# Editing a nanobody against a Parvularcula phosphatase

The target is a TIGR01244 family phosphatase from Parvularcula.

Target sequence: MDRPLNGRITVAGQISPDQLPAIKASGHNVLVDSRPDQEVGDDLQSERMRIAAEAAGLTFHYIPMTPGQMPEPSAVADFLAALQGGKVFAYCGGGPRAIVLASFAAAQEGKPIEEILDDARSAGIDLSPARQQLIERGASEG

Starting nanobody, numbered sequentially rather than by an antibody scheme: QVQLVESGGGLVQVGGSLRLSCVVSGSDFSLAEVGWYRQAPGKRREMVADIDSFGITAYAGSVKGRFTISRDNAKKTSYLQMNNVKPEDTGVYYCRLILRGDYWGQGTQVTVSS

Every structure here is a computed model, and every effect on binding is predicted by scoring those models, not measured.

## CDR2 and the surface around target Met70 and Val100

What does Phe54Leu do in the binder's CDR2 loop? The mutant comes out behind the starting design in the prediction. Phe54 rests against target Gly68, Gln69 and Met70, whereas the leucine version has no reliable docked position. This stretch may need the broad face of an aromatic ring. The starting design remains the incumbent, the best so far and the base for further edits.

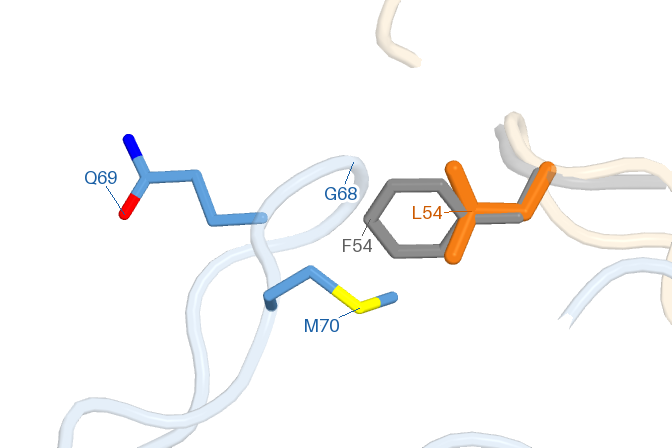
Phe54Leu beside target Gly68, Gln69 and Met70, with the old side chain gray, the new one orange and target residues blue. In every panel, a dashed line is a polar contact in that particular model; some don't hold up in repeat predictions, and the text doesn't count them.

How does Asp52Met fare in the same loop? It is predicted to boost binding and becomes the incumbent. Aspartate lay against target Pro96, while methionine reaches Arg97 and Val100 on that helix, plausibly covering more nonpolar surface. Nearby, binder Ile56 gains contact with target Ile125, and binder Tyr59 trades a backbone hydrogen bond to target Arg3 for one to Gly124. Binder Glu33 loses its bond to target Gly94.

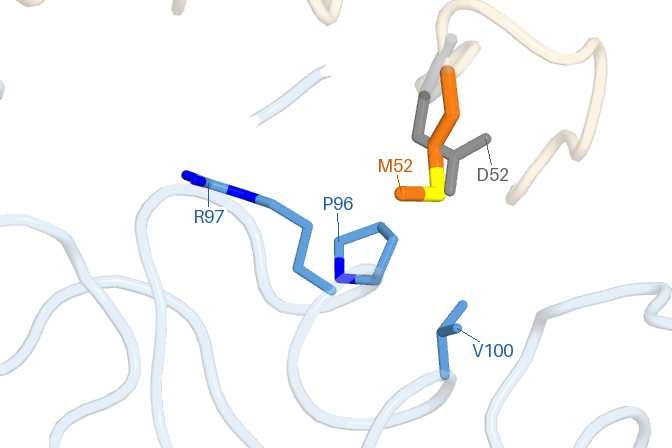
Asp52Met with target Pro96, Arg97 and Val100.

What about Ile56Asn + Leu99Asp, in CDR2 and CDR3? The pair is far inferior by the score. Ile56 had nestled against target Ile125 and Leu127, while Leu99 only grazed target Glu39 and Pro67. The mutant cannot be placed with confidence. Either the lost hydrophobic packing or a new negative charge near Glu39 could be responsible.

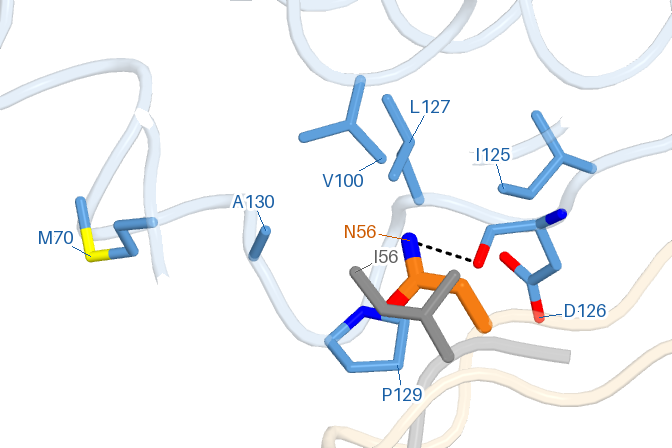
Ile56Asn among target residues including Val100, Ile125 and Leu127.

## CDR1 near target Gly68, and CDR2 along target Ile125

Does Leu31Lys in CDR1 make a difference? It is predicted to diminish binding. Leucine brushed target Pro67 and Gly68, and lysine forms a backbone-to-backbone hydrogen bond with Gly68. Binder Lys64, in the framework, also gains a bond to the backbone of target Arg121. These added contacts do not explain the setback.

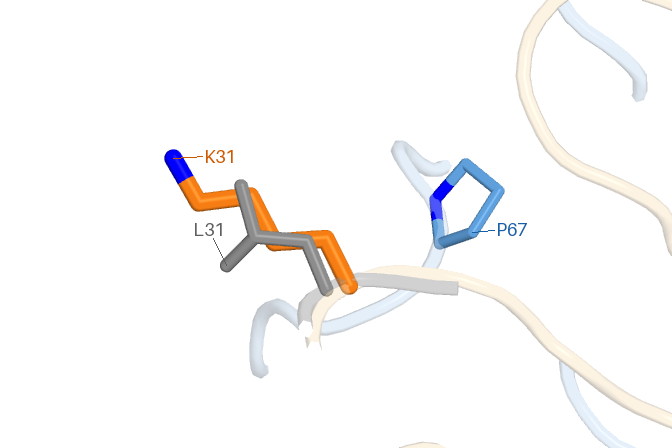
Leu31Lys next to target Pro67.

Where does Leu31Ile + Thr57Ser land? The prediction puts it behind the incumbent. Ile31 gains the backbone bond with target Gly68, and Ser57 in CDR2 keeps threonine's backbone bond with target Asp126, an interaction that does not directly involve the side chain. The contacts reveal no cause, and neither edit can be blamed alone.

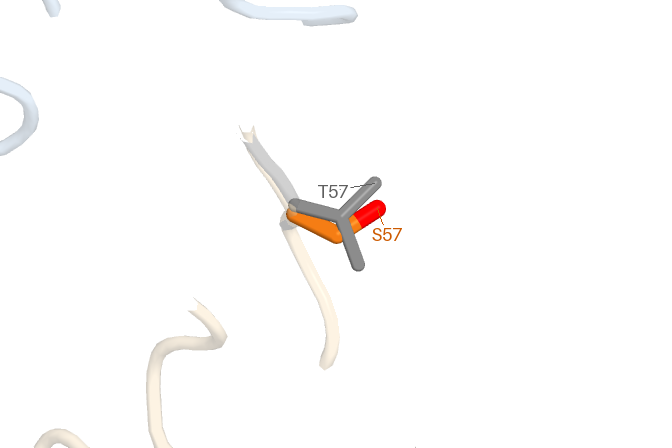
Thr57Ser, with no target residue near enough to be drawn.

What happens with Ile56Trp + Asp102Thr? Predicted binding is sharply diminished. The edits replace both the isoleucine lying against target Ile125 and Leu127 and the CDR3 aspartate that forms a salt bridge with target Arg35, and no trustworthy complex emerges. Tryptophan may be too bulky for the site, and neutral threonine cannot maintain a charge pair, but their shares of the loss are unknown.

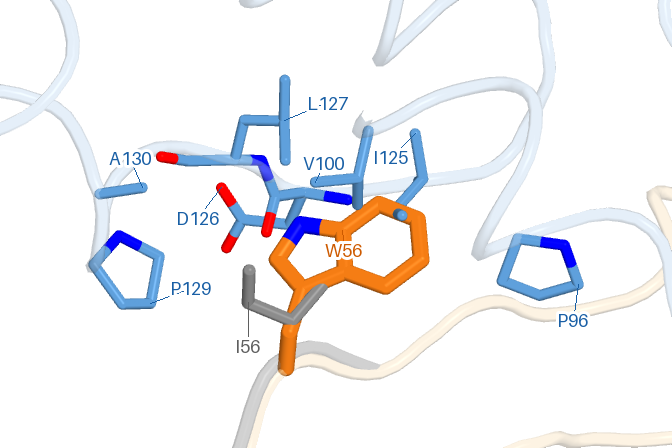
Ile56Trp laid onto the earlier design's pose, near target Val100, Ile125 and Leu127.

And Leu31Ala on its own? It is inferior by the score. Alanine skims target Pro67 and Gly68 much as leucine did, and binder Lys64 again picks up its bond to target Arg121. Leucine might help shape the loop, but the contacts leave the result unexplained.

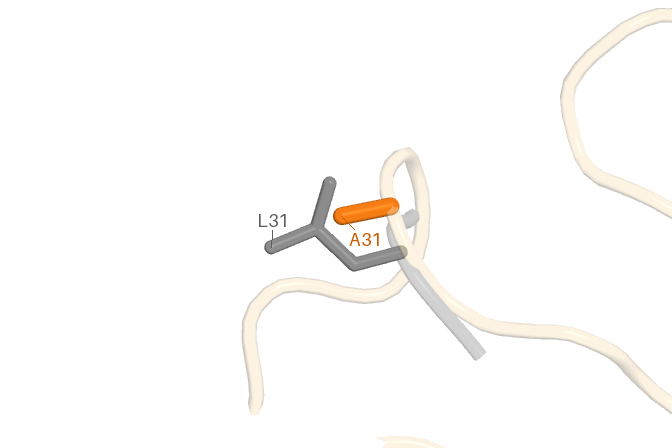
Leu31Ala, with no target residue within drawing range.

How does Ile56Tyr compare? It comes out far behind in the prediction. Isoleucine's fit against target Ile125 and Leu127 gives way to an uncertain binding position. This single edit shows that position 56 is sensitive in its own right. A preference for a compact, branched, nonpolar side chain would account for it, and would also fit the asparagine and tryptophan mutants.

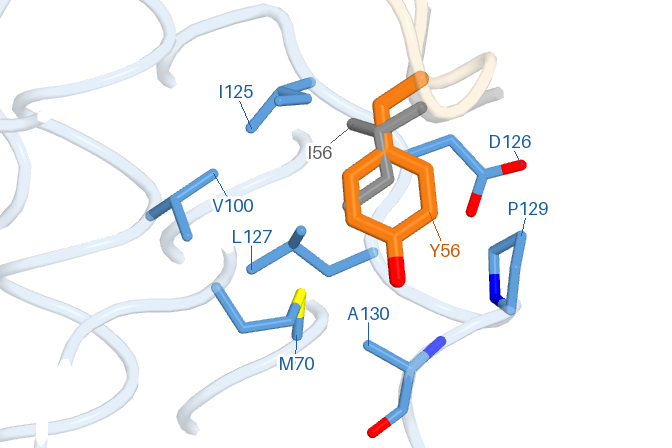
Ile56Tyr among target Met70, Val100, Ile125, Leu127 and their neighbors.

## CDR3 near target Arg35, and the turn of CDR2

What does Arg96His do in CDR3? The mutant is inferior by the score. Binder Arg96 sits close to the like charge of target Arg35, but it also donates a hydrogen bond to the backbone of target Gly93. Histidine keeps no consistent contact with the target. Arginine's reach and hydrogen bond seem to be worth more than any relief from repulsion.

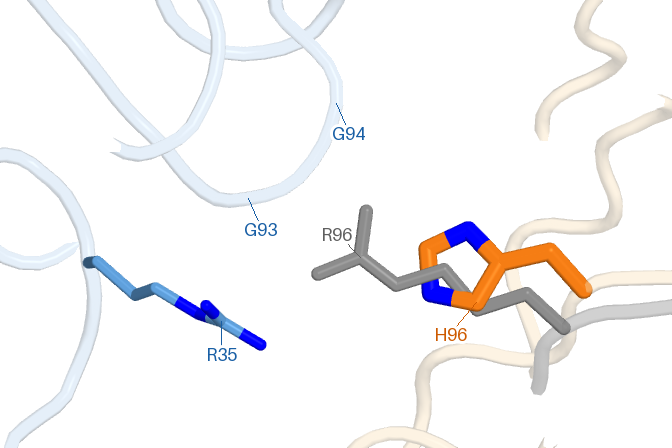
Arg96His with target Arg35, Gly93 and Gly94.

Where does Met52Asp + Arg100Gly end up? It falls far behind in the prediction, with no dependable placement on the target. The first edit removes the methionine that lay along target Arg97 and Val100, undoing the earlier gain. The second removes a CDR3 arginine that only brushed target Gln38 and Glu39. Glycine may also loosen that loop, though its effect is not tested separately.

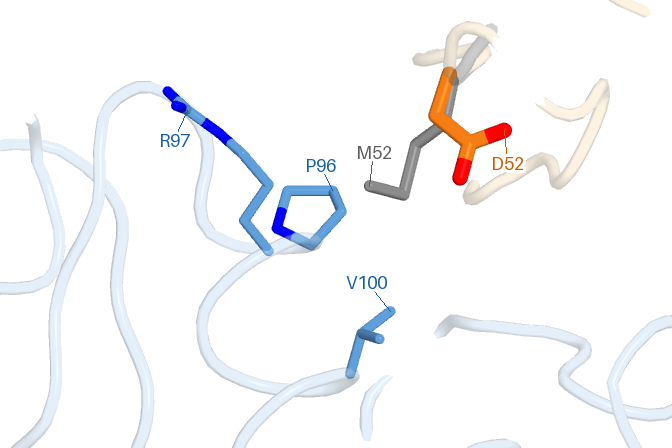
Met52Asp laid onto the earlier design's pose, beside target Pro96, Arg97 and Val100.

Does Gly55Asn in CDR2 change anything? It is superior by the score and joins Asp52Met in the incumbent. Glycine had no lasting contact with the target, and asparagine just reaches target Pro129. So faint a touch hardly explains the gain. Asparagine tolerates many of the turn shapes that glycine adopts while being less flexible, so it may steady the loop between binder Phe54 and Ile56.

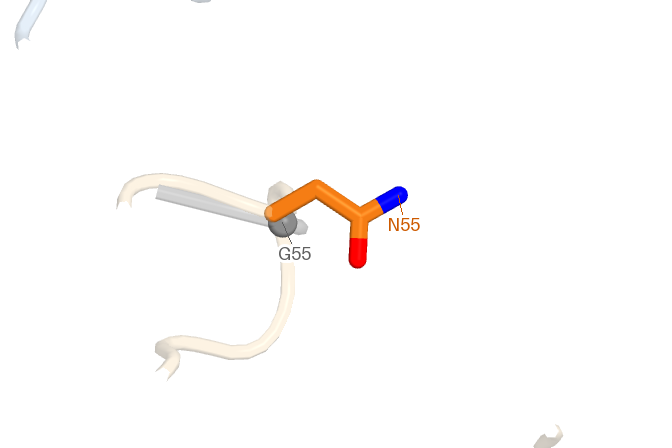
Gly55Asn, with no target residue close enough to appear.

How about Phe54Thr + Leu99Ile? Together they are predicted to diminish binding greatly. Phenylalanine covered target Gly68, Gln69 and Met70, but threonine holds on to Met70 alone. Binder Leu31 also loses the backbone bond to target Gly68 that it has in the current incumbent. Position 99 stays peripheral, now grazing target Glu39 as well as Pro67. The missing ring is the likelier cause, given Phe54Leu, although the pair cannot prove it.

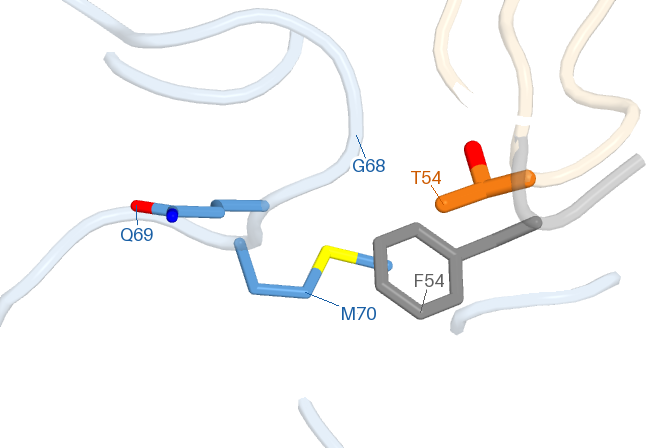
Phe54Thr beside target Gly68, Gln69 and Met70.

What comes of Ala58Ile + Ile98Glu? This mutant is far inferior by the score, and its docking is uncertain. In CDR2, little Ala58 sat against target Ile125, where isoleucine may not have room. In CDR3, Ile98 leaned on target Glu39 and Gly93, so glutamate would bring one negative charge up to another. Crowding, repulsion or both could be at work.

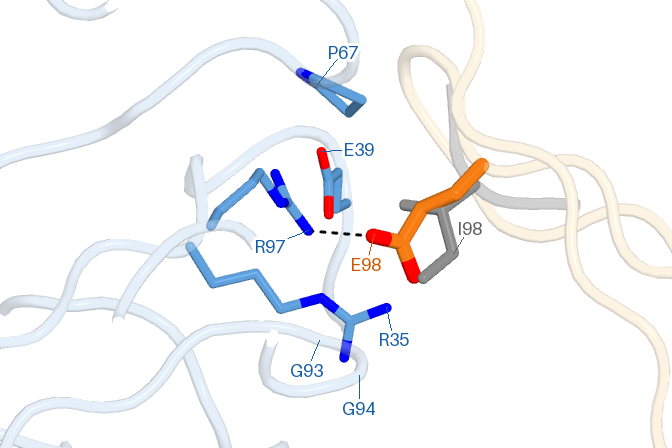
Ile98Glu with target residues including Arg35, Glu39 and Gly93.

How does CDR3 respond to Gly101Pro + Asp102Pro? The prediction leaves the mutant a long way behind. Gly101 lightly touched target Gln38 and Glu39, and Asp102 paired with target Arg35, but the double proline yields no convincing bound arrangement. Proline restricts the backbone and carries no charge, so the edits may distort the loop as well as remove its salt bridge.

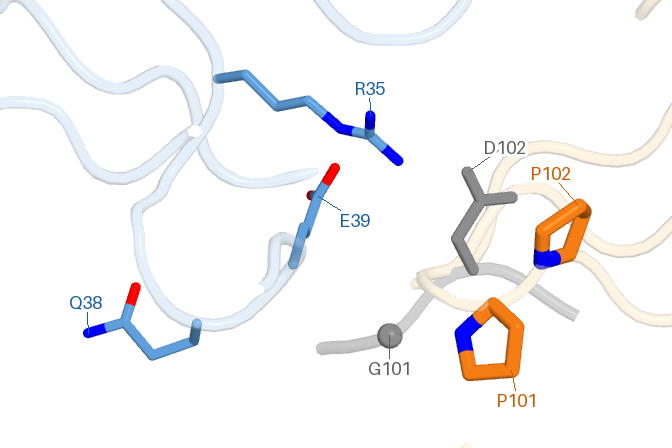
Gly101Pro + Asp102Pro near target Arg35, Gln38 and Glu39.

## Around target Pro96, Gly124 and Gly68

What is the effect of Asp50Gln in CDR2? It is about level by the score, so the incumbent keeps its aspartate. Asp50 rests on target Pro96. Glutamine preserves that contact, presses against target Gly94 and hydrogen bonds to its backbone, while binder Glu33 gains contact with Pro96. The extra contacts bring no clear benefit, perhaps because a polar group must give up bonds to water to make them.

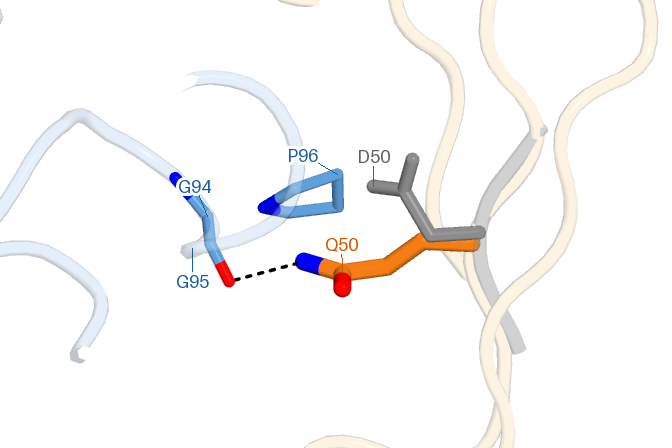
Asp50Gln with target Gly94, Gly95 and Pro96.

How does Leu31Ile + Tyr59Leu turn out? It comes out ahead in the prediction, and both edits pass into the incumbent. Position 31 retains its backbone bond with target Gly68. In CDR2, Leu59 keeps tyrosine's backbone bond with target Gly124 and adds one from its own backbone to target Arg3. Binder Ile56 now meets target Val100, while binder Ile98 parts from target Glu39. The nanobody may be settling a little differently on the surface. Leu31Ile also appeared in a losing pair, but on another background, so neither edit earns sole credit.

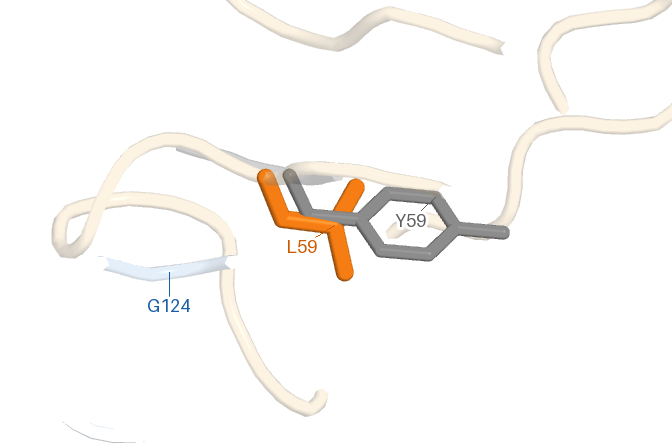
Tyr59Leu next to target Gly124.

What follows from Glu33Asp + Leu59Gly? The pair is predicted to diminish binding. The shorter acid in CDR1 still forms a salt bridge with target Arg97. Gly59 keeps the backbone bond with target Gly124 but drops the one to Arg3. Binder Lys64 loses the bond to target Arg121 that it makes in the incumbent, although binder Ile98 regains target Glu39. A looser backbone at 59 or a less favorable salt bridge geometry could each contribute.

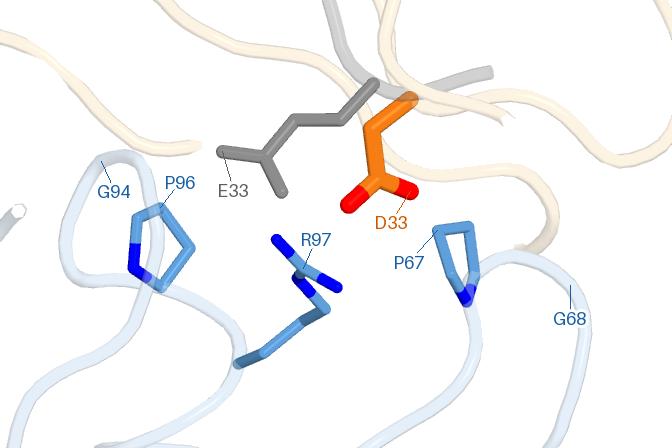
Glu33Asp among target residues including Gly94, Pro96 and Arg97.

Where does Ile31Gln + Gly101Ser stand? It is inferior to the incumbent by the score. Gln31 maintains the backbone bond with target Gly68. Gly101 skimmed target Arg35, Gln38 and Glu39, and serine skims only the latter two. Away from both edits, binder Ile56 loses its contact with target Val100. That lost packing may matter, but it cannot be traced to either edit alone.

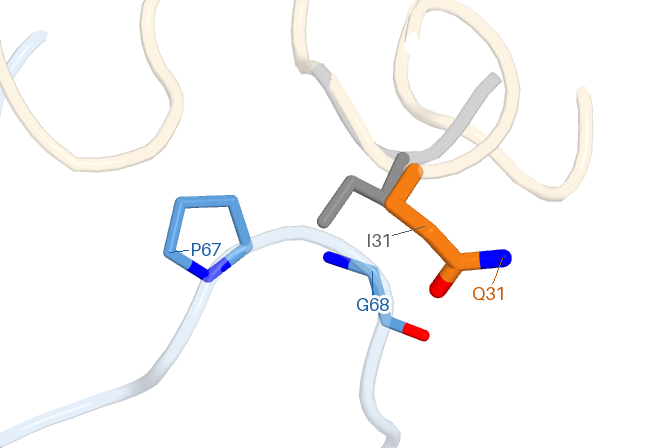
Ile31Gln beside target Pro67 and Gly68.

## The interface as a whole

The best design overall carries Leu31Ile + Asp52Met + Gly55Asn + Tyr59Leu. It comes out far ahead of the starting nanobody in the prediction, and its interface is modelled with confidence.

Final sequence: QVQLVESGGGLVQVGGSLRLSCVVSGSDFSIAEVGWYRQAPGKRREMVADIMSFNITALAGSVKGRFTISRDNAKKTSYLQMNNVKPEDTGVYYCRLILRGDYWGQGTQVTVSS

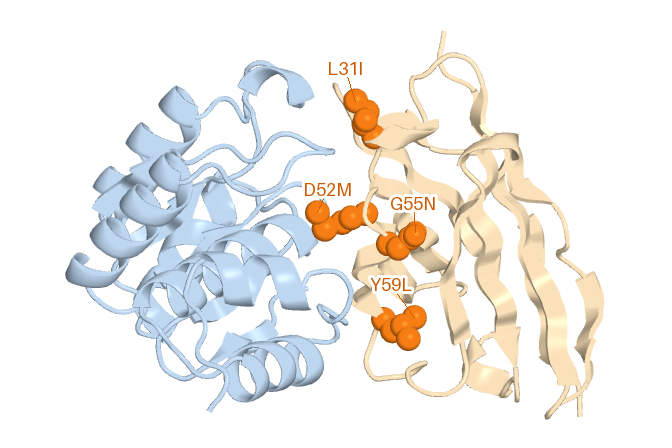
The whole final complex, with the target pale blue, the binder pale orange and the side chains that differ from the start as orange spheres.

The predictions favor a binder with a largely nonpolar CDR2 whose side chains are matched in size to the target. That means methionine at 52 along target Pro96, Arg97 and Val100, phenylalanine at 54 over target Gly68 to Met70, and isoleucine at 56 against target Val100, Ile125, Leu127 and Pro129. Asparagine is preferred to glycine at 55, and a small alanine at 58 fits against target Ile125. Binder positions 31, 57 and 59 supply backbone hydrogen bonds to target Gly68, Asp126 and Gly124, respectively, with Ile31 and Leu59 favored as a pair.

Around this core, the best-scoring design keeps two salt bridges, from binder Glu33 to target Arg97 and from binder Asp102 to target Arg35. It also keeps binder Arg96 and Ile98 in reach of target Gly93. Position 50 accepts aspartate or glutamine about equally.

The predictions argue most directly against leucine at 54, tyrosine at 56, aspartate at 52, histidine at 96, and lysine or alanine at 31. On the less certain evidence of paired edits, they also discourage new acids at 98 and 99 near target Glu39, extra bulk at 58, and prolines at 101 and 102.